Binding a nanobody to ribosomal protein uL23

The target is uL23, a protein of the large ribosomal subunit. Its sequence, which may cover only one domain, is: MEARDILRKPIVTEKTMALLEDNKYSFLVDIKANKSEIKKAVEQIFKVKVEKVNTLIVKGKPKRVRNSVGRTSDVKKAIVKLREGDKIELFEGI

The starting binder is a nanobody of 113 residues: EVQLVESGGGVVQPGGSLRLSCVASRITVRDNIMAWYRQTPGNQRDWLATIWFGGFTMYADSVKGRFTVSRDNAKNTVYLQMNSLRPEDTALYYCRDITNDYWGQGTLVTVSS

Predicted complex (target, then binder):
Amino acid sequence: MEARDILRKPIVTEKTMALLEDNKYSFLVDIKANKSEIKKAVEQIFKVKVEKVNTLIVKGKPKRVRNSVGRTSDVKKAIVKLREGDKIELFEGI
Amino acid sequence: EVQLVESGGGVVQPGGSLRLSCVASRITVRDNIMAWYRQTPGNQRDWLATIWFGGFTMYADSVKGRFTVSRDNAKNTVYLQMNSLRPEDTALYYCRDITNDYWGQGTLVTVSS
């Protein structure tokens, strides 16, 4: 599974932005990715060292999709703590 | 080597619009995290906007609502649409491949009356 396929997008909320002060970065990730694969993907894509990965699965909900009833997909969220001194420069207000 | 070539800079009046282009070679813009930065003399490069693998976009507060990043995967090109331009937007604008850490040479935007 390629690193690009594992990391779907950053999660940007008031809470996740506050975690940046602790060098923690939040991502939506492939549901099948384990912590080791997420660590490797972040390290490969951003050229950083990851100290810790925490994951959480959020269960999908029933909802109407077009003319039928379906479910939203389950999603996996990851919080990735980087080694001290490393950072991800997706955006910087410097 | 990866090559990023910015174009579309020029002189424009306040309130005007410009669209910047960044044509990439030896990478695929769809598969990489692409961003726009700008720099004024004597200052650091300021991040403006990022477009992610799946098309997710993020913006600096200073440009949110005025600038839009987009891409055309068939032309392997990233765009920055700049509206409601102000004199303080005068800068050298850079395209960056964040994933591989490559920078373009920049395109100059001057906003003056």

Numbering runs sequentially along each chain and follows no antibody scheme. All structures and binding outcomes here are computed, and none is measured.

The site on uL23 combines hydrophobic side chains, including Pro10, Phe27, Ile45, Phe46 and Leu90, with charged ones, including Arg4, Arg8, Lys9 and Glu89. The starting nanobody reaches it with all three binding loops, CDR1, CDR2 and CDR3. Each variant changes the nanobody's best design so far, the incumbent, and is compared with it.

1. Do Phe56Val and Arg96Phe sacrifice binding strength? Yes, predicted strength falls, and the starting design remains the incumbent. Phe56 in CDR2 lies against the target's Lys9 and Pro10, while Arg96 in CDR3 forms a salt bridge with the target's Glu89. Valine offers less surface and phenylalanine has no charge, so either change could be costly. The variant has no reliable modelled pose from which to read new contacts.

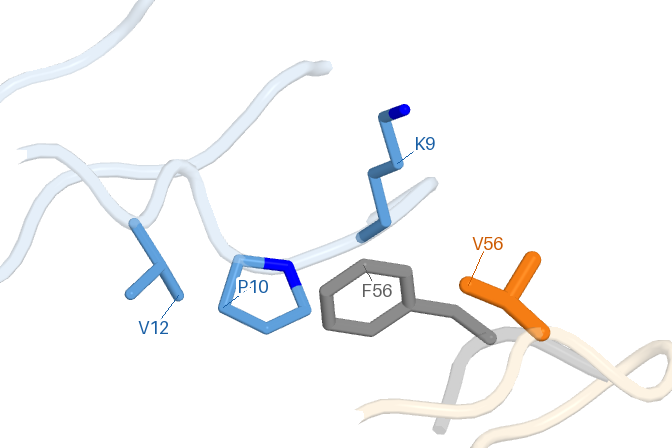
Phe56Val is shown near target Lys9, Pro10 and Val12, with the old side chain gray, the new one orange and the target's residues blue. Throughout, dashed lines are the polar contacts of just the one model drawn; some don't hold up in repeat predictions, and the text doesn't count them.

2. Is the variant with Asp31Glu and Trp52Met a stronger binder than the incumbent, or a weaker one? A weaker one, by prediction. Asp31 in CDR1 pairs with the charge of the target's Arg4. Trp52 in CDR2 nestles among the target's Arg8, Lys9, Pro10, Phe27, Phe46 and Leu90, and hydrogen-bonds to the backbone of that Arg8. The new contacts are uncertain, but glutamate keeps the negative charge whereas methionine gives up a broad ring, making Trp52Met the likelier cause.

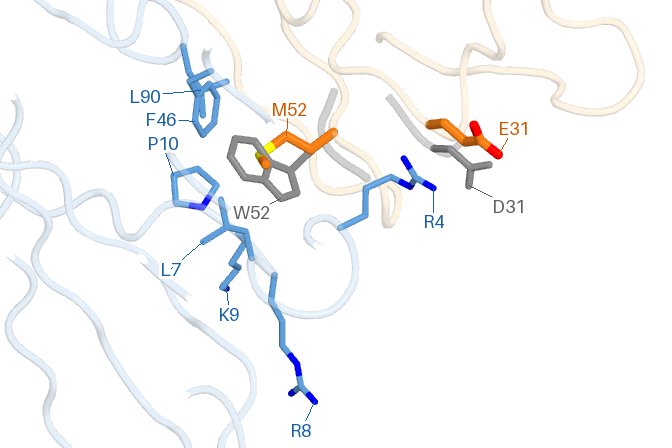
Trp52Met and Asp31Glu are shown with target residues including Arg4, Arg8, Pro10 and Phe46.

3. With Trp52Ile and Phe53Tyr, does binding to the target drop? Yes, it is predicted to drop steeply. In the incumbent, Phe53 rests on the target's Arg4 and Ile45, next to the patch covered by the binder's Trp52. Tyrosine only adds a hydroxyl to that ring, while short, branched isoleucine probably cannot span what tryptophan does. No dependable pose is available to check this.

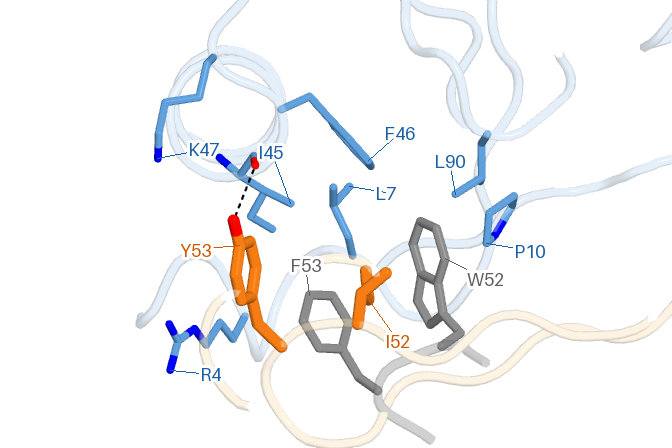
Trp52Ile and Phe53Tyr are shown with target residues including Arg4, Pro10, Ile45 and Leu90.

4. How do Asp31Tyr and Trp52Met rate as changes to binding? Very harmful, the prediction says. The binder gives up both its large ring at position 52 and the charge that pairs with the target's Arg4, and its placement becomes uncertain. This variant differs from the second only at position 31 and fares worse, which suggests that an acid suits that position better than tyrosine.

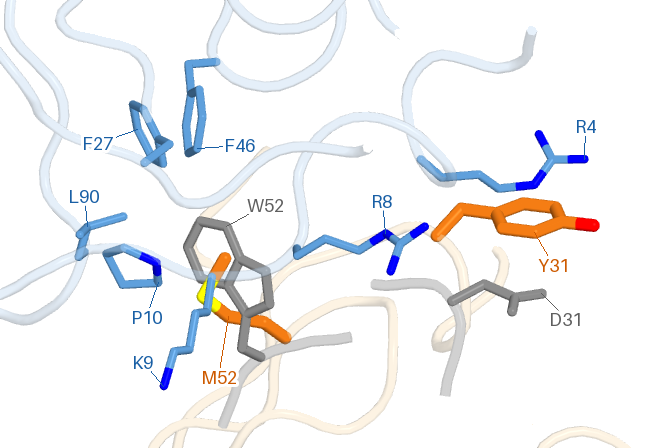
Trp52Met and Asp31Tyr are shown with target residues including Arg4, Pro10, Phe27 and Phe46.

5. Do Trp52Arg and Phe53Tyr weaken or strengthen binding? They greatly weaken predicted binding. The model cannot settle where the nanobody sits, so it is unclear whether Tyr53 still meets the target's Arg4 and Ile45. Arginine at position 52 would bring a positive charge to a largely hydrophobic patch flanked by the target's Arg8 and Lys9, plausibly a poor match on both counts.

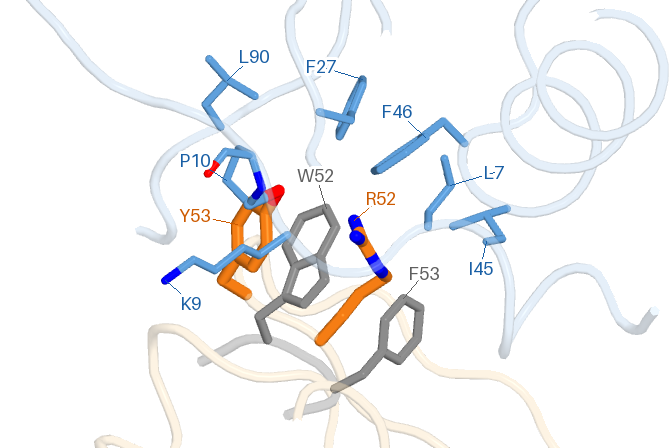
Trp52Arg and Phe53Tyr are shown with target residues including Lys9, Phe27, Ile45 and Phe46.

6. Is binding diminished in the variant with Thr50Arg and Phe53Gly? Yes, computed binding is much diminished. Thr50 in CDR2 only grazes the target's Leu90, and a long, charged arginine may be hard to accommodate there. Glycine removes the ring that covers the target's Arg4 and Ile45, and may loosen the loop. Without a trustworthy pose, both explanations stay open.

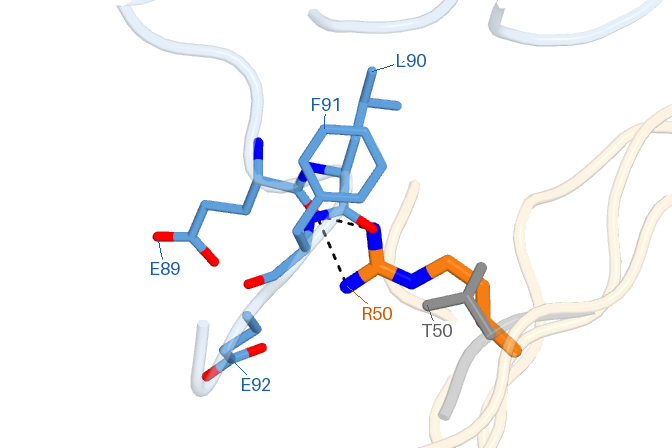
Thr50Arg is shown with target Glu89, Leu90, Phe91 and Glu92.

7. Do Phe53Trp and Phe56Tyr cost binding strength? No, predicted strength improves, and this variant becomes the incumbent. Trp53 keeps the contacts with the target's Arg4 and Ile45 and adds a hydrogen bond to the backbone of its Leu7. Tyr56 lies against the target's Lys9 and Pro10 just as phenylalanine does. Tryptophan has a ring NH that phenylalanine lacks, making the new bond a plausible source of the gain, though neither change is tested alone.

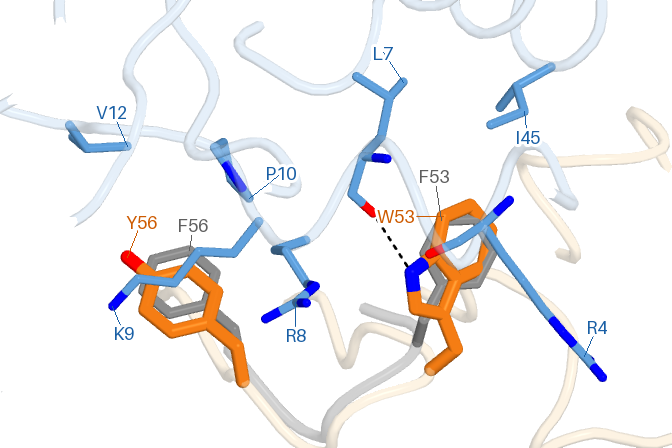
Phe53Trp and Phe56Tyr are shown with target residues including Arg4, Leu7, Lys9, Pro10 and Ile45.

8. Which better describes the variant with Trp52Phe and Arg96Gly, stronger than the incumbent or weaker? Far weaker, as modelled. Phenylalanine is aromatic, but has less surface to spread over the target's Pro10, Phe27, Phe46 and Leu90. Glycine cannot form the salt bridge to the target's Glu89. With both changes present and no clear pose, the result does not show whether the smaller ring alone would be tolerated.

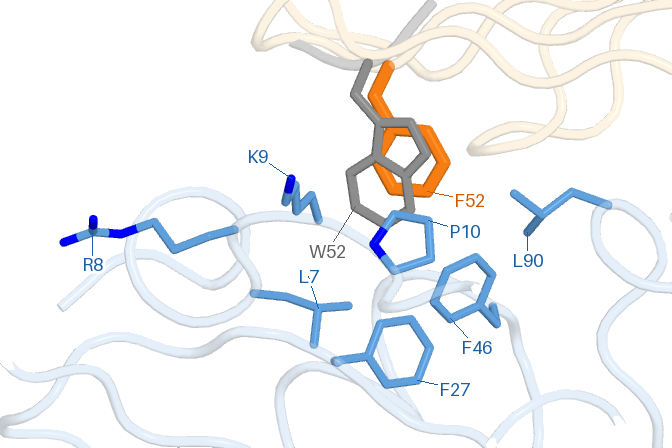
Trp52Phe is shown with target residues including Pro10, Phe27, Phe46 and Leu90.

9. Does binding fall with Thr50Trp and Trp52Asp? Yes, predicted binding falls sharply. In this incumbent, Thr50 and Trp52 both press against the target's Leu90. Aspartate would put a small, charged group on hydrophobic surface, where shedding its water is costly. A tryptophan at position 50 does not rescue the variant and may crowd the interface, although the new arrangement cannot be modelled with confidence.

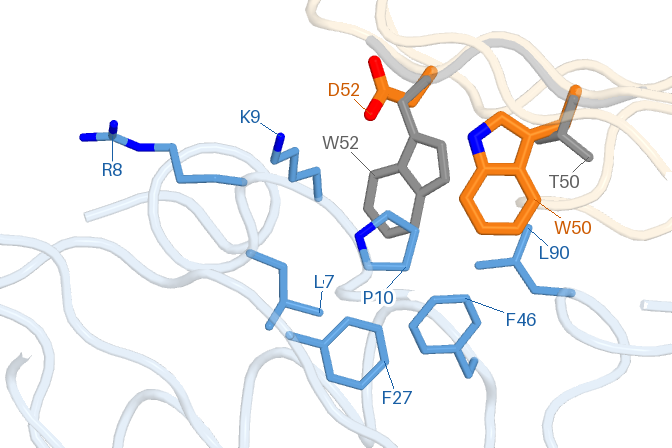
Trp52Asp and Thr50Trp are laid onto the incumbent's pose, with target residues including Pro10, Phe27, Phe46 and Leu90.

10. Are Trp52Ile and Arg96Lys beneficial or harmful to binding? They are expected to be very harmful. Lysine keeps a positive charge that could in principle pair with the target's Glu89, but the pose is too uncertain to tell. Isoleucine again replaces the wide contact surface of Trp52. Its appearance in two large losses, each beside a conservative change, points toward position 52.

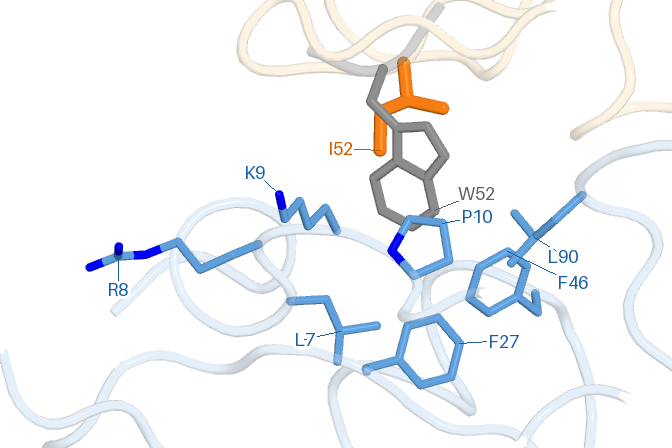
Trp52Ile is shown with target residues including Arg8, Pro10, Phe27 and Leu90.

11. Do Ile33Ser and Thr99Asn strengthen binding or weaken it? They weaken it greatly in the prediction. Ile33 in CDR1 sits against the target's Phe46, whereas serine loses that contact and merely brushes the target's Leu90. Position 99 in CDR3 makes only glancing contacts before and after. The nanobody's framework Trp47 also loses contact with the target's Gly93 and Ile94. Lost hydrophobic packing at position 33 seems the likelier trigger.

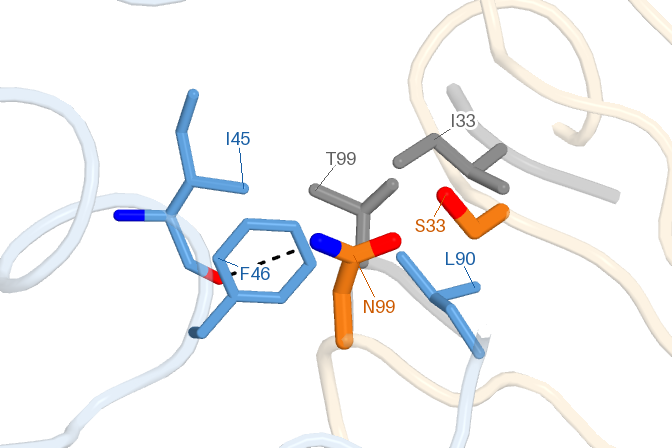
Thr99Asn and Ile33Ser are shown with target Ile45, Phe46 and Leu90.

12. Is binding diminished by Thr50His and Asp101Asn? No, predicted binding is enhanced, and both changes pass into the new incumbent. His50 trades threonine's closer contact with the target's Leu90 for light touches on that residue and the target's Pro10. Asn101 in CDR3 just reaches the target's Glu89, where aspartate makes no steady contact, so removing a negative charge may ease repulsion. Elsewhere, the binder's Ile33 gains target Leu90, its Met58 shifts from target Pro10 to Val12, and its Trp47 loses target Gly93. These mixed shifts do not clearly explain the gain.

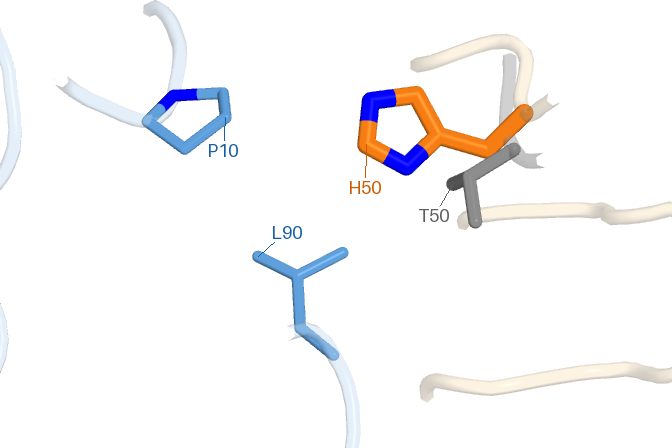
Thr50His is shown with target Pro10 and Leu90.

13. Is binding strength sacrificed with Asp31Glu and Gly54Asn? No, it is predicted to improve, and the variant takes over as incumbent. Glu31 does what Asp31 does by this stage, lying against the target's Arg4 and making a backbone hydrogen bond to it. Gly54 in CDR2 has no steady contact, but asparagine there hydrogen-bonds to the backbone of the target's Arg8. That bond is the most visible explanation, though a contribution from Glu31 cannot be excluded.

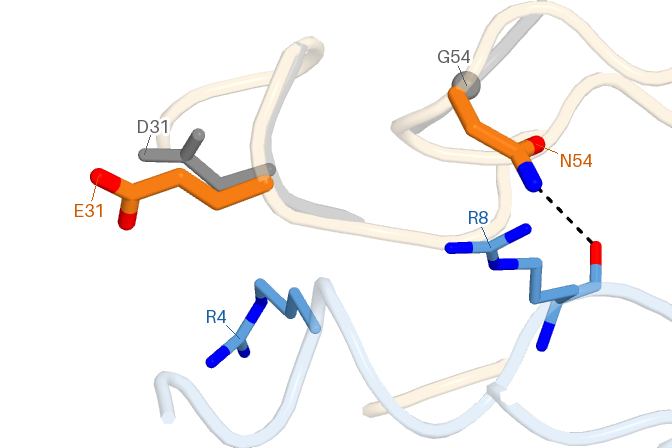
Asp31Glu and Gly54Asn are shown with target Arg4 and Arg8.

14. Do Tyr56Ile and Arg96Gly make a stronger binder than the incumbent, or a weaker one? A much weaker one, by computation. Ile56 keeps the target's Lys9 but loses its Pro10, and Gly96 gives up the salt bridge to its Glu89. The binder's Ile33 and Trp52 also come away from target Leu90, and its Trp47 from target Ile94. The binder's Tyr37 gains hydrogen bonds to the target backbone at Glu89 and Leu90 and contact with target Phe91, but this apparently does not compensate.

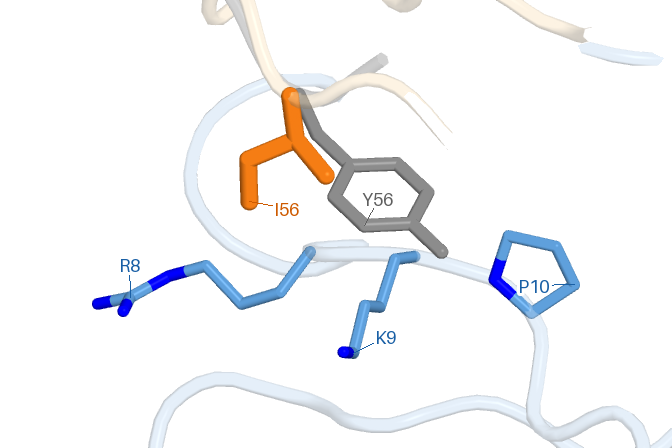
Tyr56Ile is shown with target Arg8, Lys9 and Pro10.

15. With Ile33Lys and His50Ala, does binding drop? Yes, modelled binding drops a long way. Ile33 lies against the target's Phe46 and Leu90, an unpromising setting for lysine's charge. Alanine is probably too short to keep histidine's faint contacts with the target's Pro10, Leu90 and Ile94. No reliable pose emerges, but the result fits the earlier suggestion that position 33 favors a hydrophobic side chain.

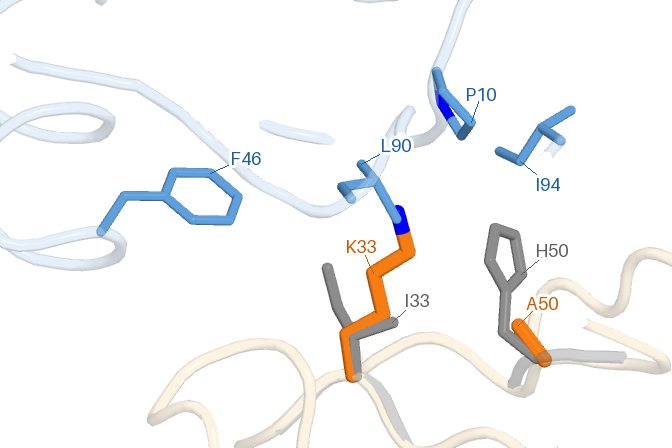
Ile33Lys and His50Ala are laid onto the incumbent's pose, with target Pro10, Phe46, Leu90 and Ile94.

16. How do Asn32Thr and Tyr56Trp rate for binding? Harmful, most likely, since predicted binding is weaker and the incumbent stays. Thr32 in CDR1 loses asparagine's light touch on the target's Arg4. Trp56 still covers the target's Lys9 and Pro10, and the binder's Thr99 gains contact with target Phe46. The contacts do not account for this loss.

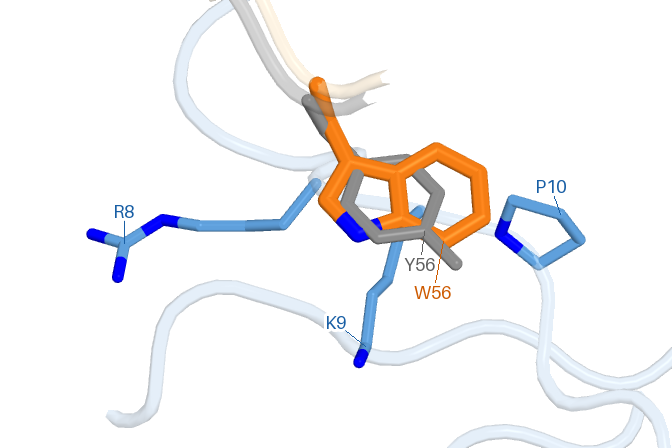
Tyr56Trp is shown with target Arg8, Lys9 and Pro10.

The best design overall is variant 13: EVQLVESGGGVVQPGGSLRLSCVASRITVRENIMAWYRQTPGNQRDWLAHIWWNGYTMYADSVKGRFTVSRDNAKNTVYLQMNSLRPEDTALYYCRDITNNYWGQGTLVTVSS

It carries Asp31Glu, Thr50His, Phe53Trp, Gly54Asn, Phe56Tyr and Asp101Asn. It is predicted to bind far better than the starting nanobody, and its interface is modelled with confidence.

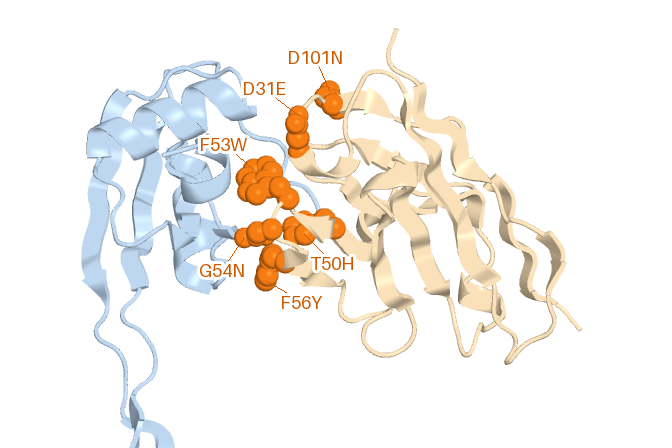
The whole final complex is shown with the target pale blue, the binder pale orange and the side chains that differ from the start as orange spheres.

What does uL23 want from a binder? Because the changes come in pairs, preferences at single positions are inferences. The predictions favor an aromatic CDR2, with Trp52 spread over the target's Leu7 to Pro10, Phe27 and Leu90, Trp53 against its Arg4, Leu7 and Ile45, and Tyr56 on its Lys9 and Pro10. They also favor hydrogen bonds to the target's backbone, which the binder's Trp53 makes at target Arg4 and Leu7, and its Asn54 at target Arg8.

Around that core, the predictions favor hydrophobic Ile33 against the target's Phe46 and Leu90, Arg96 paired with the target's Glu89, and an acid at position 31 beside the target's Arg4. The binder's His50 and Asn101 are favored as a pair, for unclear reasons. Its Trp47, Met58 and Ile98 add hydrophobic contacts but are never varied. The predictions argue against replacing Trp52 or Arg96, putting a polar or charged side chain at position 33, stripping the ring from position 53 or 56, and placing arginine, tryptophan or alanine at position 50.